# Substitutions in a minibinder against a Corynebacterium methylated-DNA--protein-cysteine methyltransferase

The target was methylated-DNA--protein-cysteine methyltransferase from Corynebacterium.

Target sequence: MDHHIRVDTPIGELLLIANEEGLSYVAFADENHAAHTAESTPGETPILIQARTQLDEYFTGQRREFSVPLSLRSGEDLGFRERAQRLLQTIPYGEIRTYGQLATELGSSGAVRAVGSACATNPLPLFVPCHRITRSDGSLGGYRGGLEAKQWLLNLEA

Starting binder sequence: LLREFPPWEAVDGDDPESLERTGDLFVLSYRKLKRKAEEAAAAGEAERAAKLRRYARHMLELAIRYYERAGAGGEVEEFVEELRRELQ

Structure prediction before any mutation:
Amino acid sequence: MDHHIRVDTPIGELLLIANEEGLSYVAFADENHAAHTAESTPGETPILIQARTQLDEYFTGQRREFSVPLSLRSGEDLGFRERAQRLLQTIPYGEIRTYGQLATELGSSGAVRAVGSACATNPLPLFVPCHRITRSDGSLGGYRGGLEAKQWLLNLEA
Amino acid sequence: LLREFPPWEAVDGDDPESLERTGDLFVLSYRKLKRKAEEAAAAGEAERAAKLRRYARHMLELAIRYYERAGAGGEVEEFVEELRRELQ
């Protein structure tokens, strides 16, 4: 059974969803939360409490890495999206990579757009740090939470 | 409707002007979180208010750090001193 909580943060109210295996979704304030809570129950679970605590520590400058379990799609094979998301998890706090750098590590020149799509559909922003990816010219590209939030997070970590 | 400078538009680099704009970003974040904390307190949500105040305090600390990196200047130094008093 999936559970959810809402958490106030400096970048707005986040919706956090978890199952028994881990945190499974994070929605930004401007997203349609009803679509994400239709099959979940409000309530605190040990995983949700841990995630909320770690976000509080992150936003107060006390945490640079998350350790809450994540319920990422797993299966018999690793798809491009899952491989991209695993690679995002390796980008340290305060560091930036480009879409091209990730695409090169994952495949060929056509992978740049697929990296962008993997970032846009990242179920766990912040915890899987797609905000740490920018274009090679320094421009932000995109972010599911909006470019204001992306720049804000990069400044927090700088 | 004309609004205050959007935070994401100008934050790029380590020159004094860019650092001051980043400081402004965090002052604006501080003020927003402080106002939300006051609203939560008025609504009887004491734990939520306390959490929002902790976030606001960290934003204020970040703002001070960015202004100090931007370098000394009369009005900037006076503003930083004002912000430090709010931390106490």

None of these binders was made or assayed; all structures and effects on binding are predictions.

## 1. F26->Y

F26, in the binder's first helix, lay against target W152 and N155. Substituting tyrosine was expected to hurt binding, and the starting sequence remained the working design. The mutant could not be placed reliably on the target, perhaps because the added hydroxyl lacked room or a polar partner.

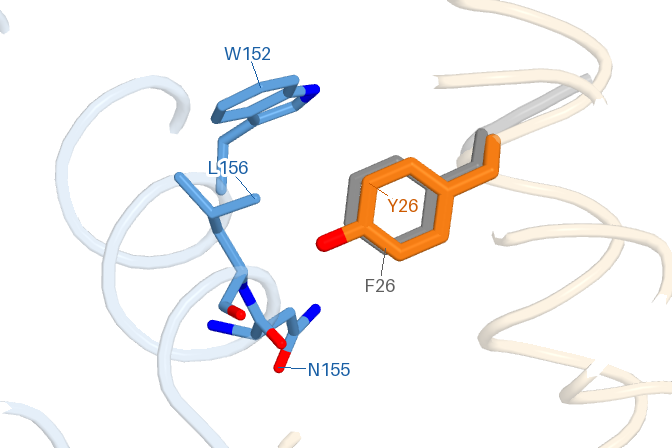
F26->Y beside target W152, N155 and L156, with the old side chain gray, the new one orange and target residues blue. Dashes in these pictures mark polar contacts in a single prediction; some don't hold up in repeat predictions, and the text doesn't count them.

## 2. A10->F

Binder loop residue A10 had no lasting contact with the target. Phenylalanine brought a predicted gain and entered the working design. Its ring reached target L140, probably covering nonpolar surface beyond the reach of alanine's methyl group.

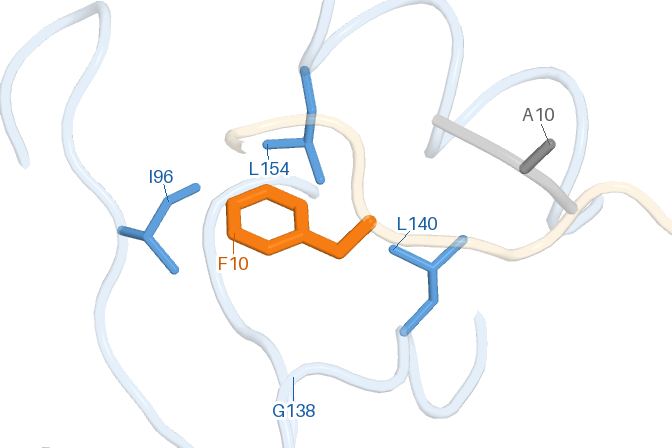
A10->F near target I96, G138, L140 and L154, with the old binder superimposed on the new pose.

## 3. L25->H

L25, in the binder's first helix, rested on target W152. The histidine mutant ranked lower and was discarded. H25 found no consistent partner, and binder L52 lost contact with target D8. Whether either loss caused the decline was unclear.

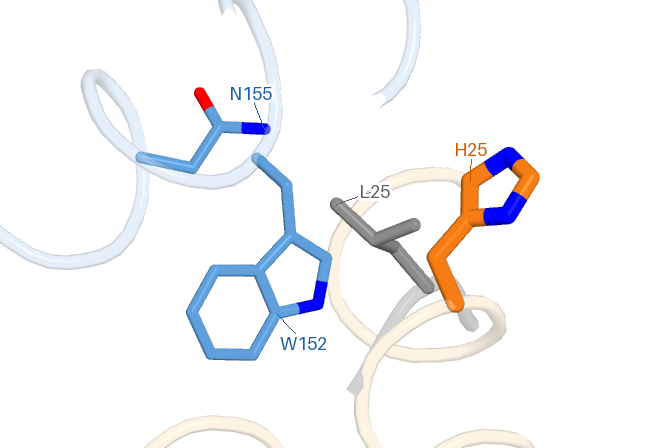
L25->H with target W152 and N155.

## 4. M59->L

From the binder's second helix, M59 touched target P10 and W152. The calculation disfavored leucine, so methionine stayed. No dependable binding pose emerged. Although both residues are hydrophobic, branched leucine may have fitted poorly where flexible methionine could adapt.

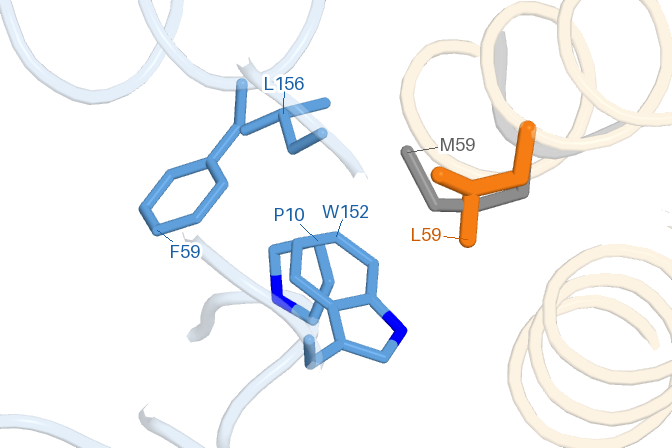
M59->L among target P10, F59, W152 and L156.

## 5. L62->Y

L62, further along the binder's second helix, only grazed target L156. Tyrosine gave a predicted loss and was dropped. The mutant's position on the target was uncertain, though the larger ring may have crowded the interface.

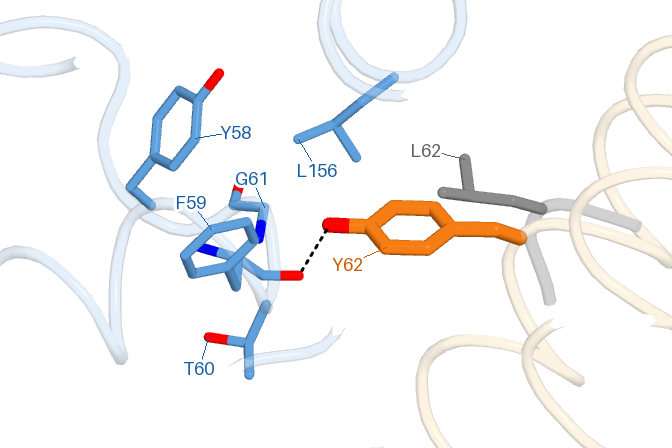
L62->Y near target Y58, F59, T60, G61 and L156.

## 6. R48->V

R48, in the binder's second helix, formed a salt bridge with target D8. Valine was expected to hurt, and the working design kept arginine. V48 scarcely reached D8, and binder L52 also lost touch with it. Removing the aspartate's positively charged partner was the likely cost.

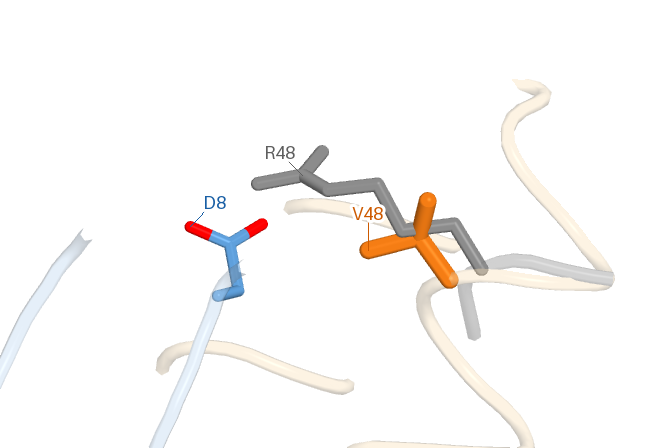
R48->V opposite target D8.

## 7. L25->R

Binder L25, still lying against target W152, was next replaced with arginine. This mutant ranked higher and became the working design. Like histidine, arginine held no persistent target contact, and binder L52 again left target D8. This time, however, the binder's loop gained contacts: W8 with target Q151, F10 with target G138, and E9 with target L140 through a hydrogen bond between backbones. The benefit may have come from this closer fit, although the contacts did not explain how arginine promoted it.

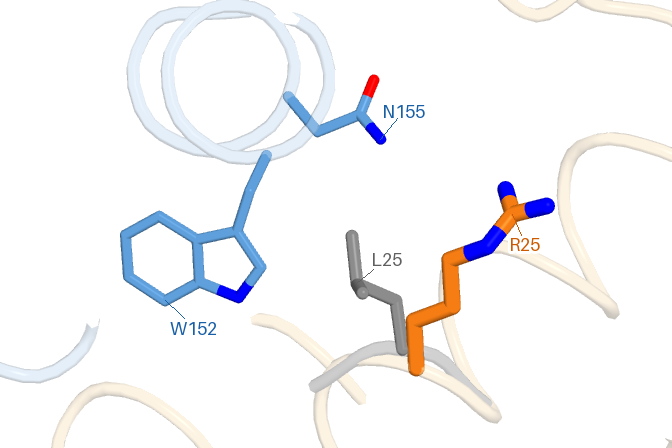
L25->R with target W152 and N155.

## 8. H58->F

H58, in the binder's second helix, sat against target T60 and G61 and hydrogen-bonded to their backbone. Phenylalanine was favored by the calculation and carried forward. F58 gave up the hydrogen bonds but stayed against both residues while also contacting target F59 and L156. Binder F26 reached L156 as well. Covering this hydrophobic patch apparently outweighed the lost polar interactions.

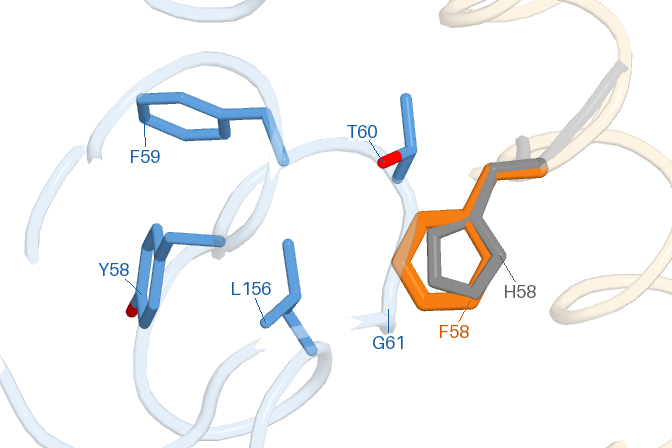
H58->F among target Y58, F59, T60, G61 and L156.

## 9. F58->K

The binder's new F58, spanning target F59, T60, G61 and L156, was changed to lysine. The result was a large predicted loss, and F58 was retained. Of those partners, K58 kept only T60, probably because a flexible, charged chain could not replace a ring on a nonpolar surface.

Binder R54 also lost its salt bridge with target D56, binder D12 its backbone hydrogen bond to target Q151, and binder F26 its contact with target L156. New hydrogen bonds, from binder Y55 to target D56 and binder R65 to the backbone of target A158, did not compensate.

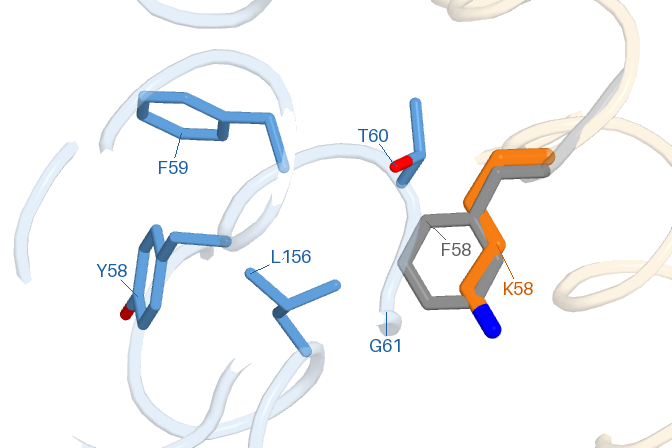
F58->K among target Y58, F59, T60, G61 and L156.

## 10. W8->F, T22->S and M59->A

In the binder's loop, W8 lay across target L147, E148 and Q151. On the helices, binder T22 touched target N155, and binder M59 met target P10 and W152. Together, the three substitutions were expected to help, and all joined the working design.

F8 kept tryptophan's partners, S22 only brushed N155, and A59 had no stable contact. Binder R25 now met target Q151, R48 settled against target D8, and Y55 hydrogen-bonded to target D56, while binder D12 and F26 lost contact with target Q151 and L156, respectively. Smaller side chains may have let the binder reseat, with alanine avoiding the awkward fit suspected for leucine at 59. No single substitution could be credited.

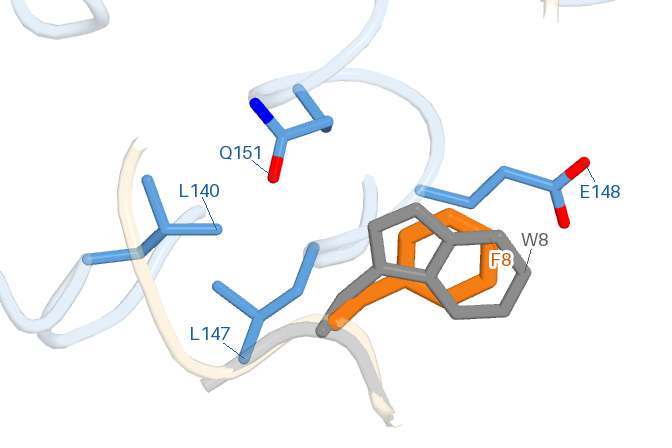
W8->F beside target L140, L147, E148 and Q151.

## 11. V11->Y

Binder loop residue V11 contacted target I96 and T134, and its backbone hydrogen-bonded to that of target G138. The tyrosine mutant ranked lower, so valine stayed. Y11 preserved the backbone bond and the I96 contact but exchanged T134 for target L154, and binder D12 lost its hydrogen bond to target N155. The bulkier side chain may have displaced its neighbor in the loop.

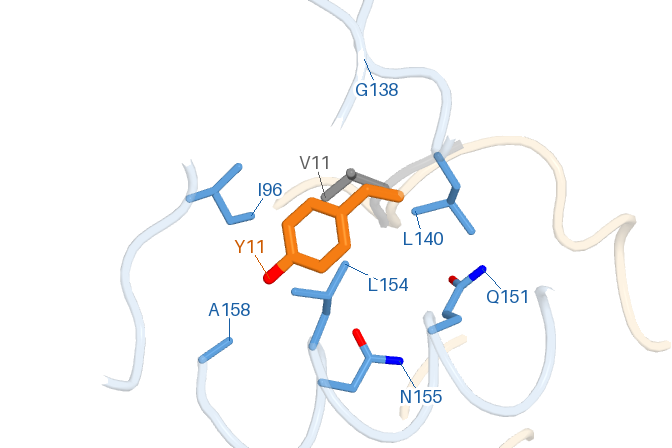
V11->Y amid target I96, G138, L140, Q151, L154, N155 and A158.

## 12. F8->L, F58->E and L62->I

Binder F8 covered target L147, E148 and Q151, binder F58 covered target F59, T60, G61 and L156, and binder L62 also touched L156. The calculation strongly disfavored the combined mutant, and the working design was unchanged.

L8 came away from the target, E58 only skimmed the ring's former partners, and I62 shifted to target N155. Binder Y66 gained a hydrogen bond to N155, but D12 lost its own, and binder F10 and R25 parted from target G138 and Q151, respectively. A charge on the hydrophobic patch was a plausible cause, as with lysine at 58, but the glutamate was not tested alone.

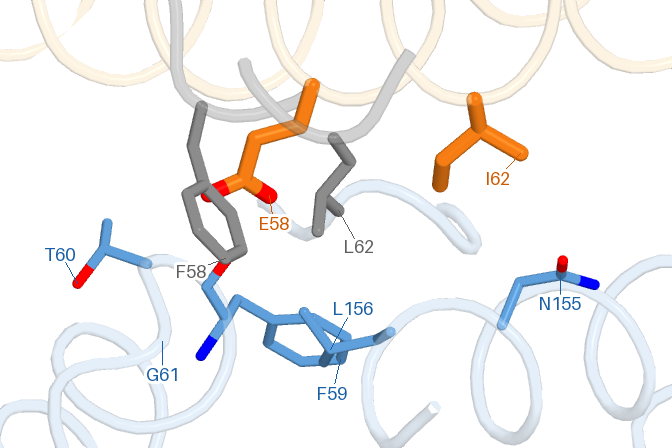
F58->E and L62->I near target F59, T60, G61, N155 and L156.

## 13. F8->Y, D12->E and Y55->Q

Binder F8 rested on target L147, E148 and Q151, and binder D12 hydrogen-bonded to target N155. Y55, in the binder's second helix, lay against target T9, P10, D56, F59 and T60, with hydrogen bonds to D56 and the backbone of target D8.

This mutant ranked far lower and was set aside. It yielded no trustworthy model of the complex. Glutamine probably could not reproduce Y55's broad contact, though either loop substitution could have contributed.

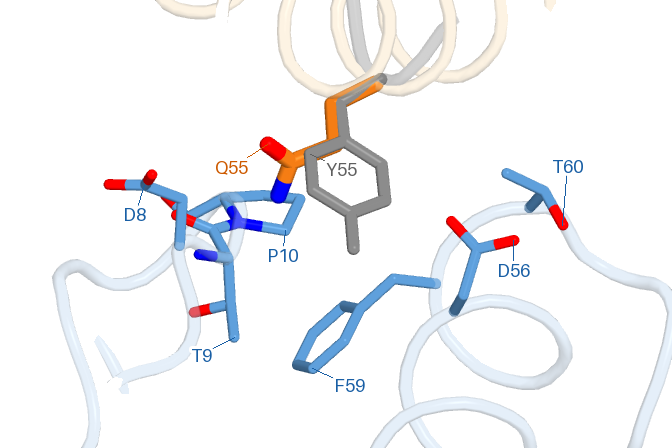
Y55->Q near target D8, T9, P10, D56, F59 and T60, with the mutant superimposed on the earlier design's pose.

## 14. K51->E, L62->V and Y66->H

On the binder's second helix, K51 lightly touched target V7, D8, R52 and D56, L62 contacted target L156, and Y66 lay against target N155 while hydrogen-bonding to its backbone. The combination was expected to hurt substantially and was not adopted.

E51 placed a negative charge near target D8 and D56, V62 hardly reached L156, and H66 kept tyrosine's interactions. Binder R48 no longer lay against D8, and binder Y55 lost its hydrogen bond there. New interactions of binder V11, S22 and F26 with target L140, N155 and L156, respectively, did not offset the loss. Charge repulsion was a likely contributor, but was not isolated.

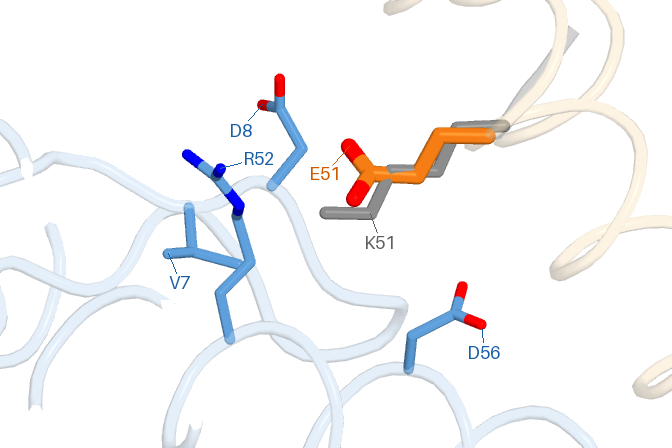
K51->E facing target V7, D8, R52 and D56.

## 15. E9->D

Binder loop residue E9 was hydrogen-bonded to target L140, backbone to backbone. Aspartate left predicted binding essentially unchanged, and the working design kept glutamate. The bond persisted, and binder V11 gained contact with L140. Shortening the side chain presumably mattered little because the interaction ran through the main chain.

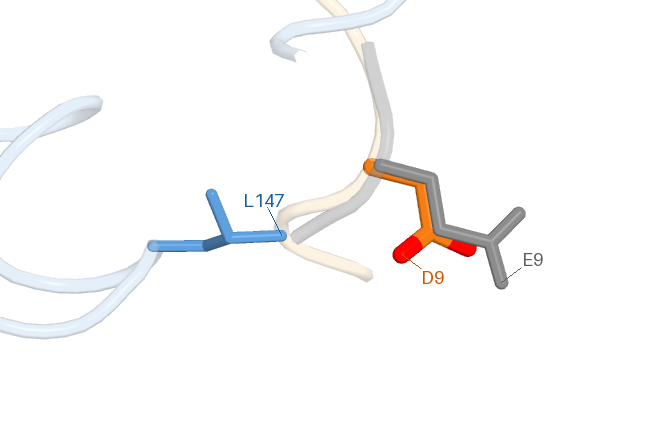
E9->D near target L147.

## 16. F8->L

Binder F8, which touched target L147, E148 and Q151, was changed to leucine alone. The mutant ranked about level with the working design, which retained F8. L8 kept L147 and E148 but not Q151, suggesting that an aliphatic side chain sufficed. This substitution alone was therefore unlikely to explain the large predicted loss of mutant 12.

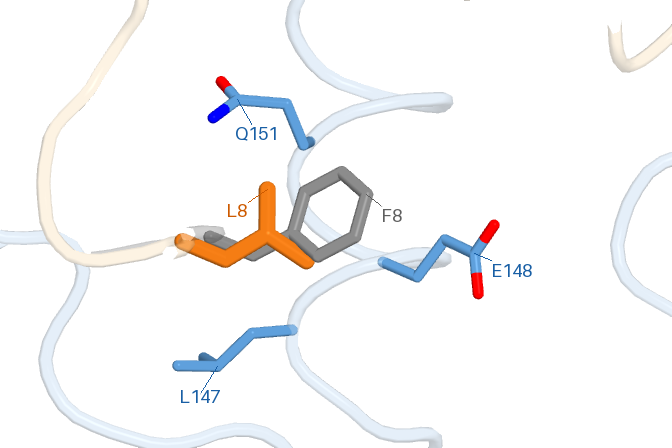
F8->L beside target L147, E148 and Q151.

## The final design and the target's preferences

The best design was mutant 10, carrying W8->F, A10->F, T22->S, L25->R, H58->F and M59->A. It ranked far higher than the start, and its interface was predicted with confidence.

Final binder sequence: LLREFPPFEFVDGDDPESLERSGDRFVLSYRKLKRKAEEAAAAGEAERAAKLRRYARFALELAIRYYERAGAGGEVEEFVEELRRELQ

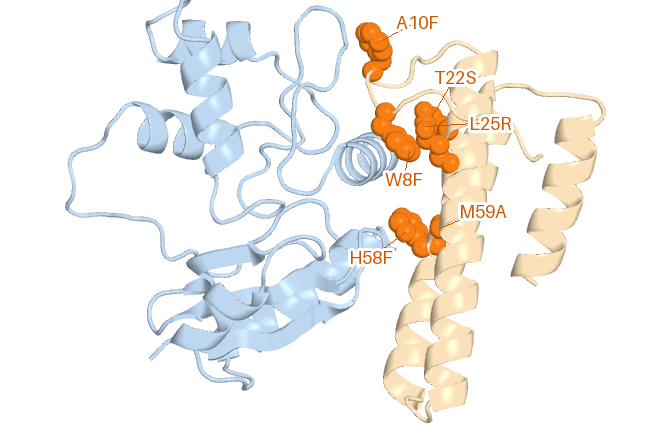
The final complex, with the target pale blue, the binder pale orange and side chains that differ from the start as orange spheres.

On the binder's second helix, the predictions favored phenylalanine at 58, over the target patch of F59, T60, G61 and L156. Y55 supplied both an aromatic surface and hydrogen bonds, though it was never changed alone. Arginines at 48 and 54 paired with target D8 and D56, while L62 and Y66 met target L156 and N155. On the first helix, the calculation preferred phenylalanine at 26, against target W152 and N155, and arginine at 25.

In the binder's loop, the predictions favored a hydrophobic residue at 8 beside target L147, phenylalanine at 10 and compact valine at 11. The backbones at 9 and 11 bonded to target L140 and G138, and either acidic residue served at 9.

The calculation disfavored tyrosine at binder positions 11, 26 and 62, histidine at 25, valine at 48, and leucine at 59, where alanine was accepted alongside other substitutions. The largest predicted losses accompanied a charge at 58 and, within combined mutants, removal of the Y55 ring or an acidic residue facing target D8 and D56.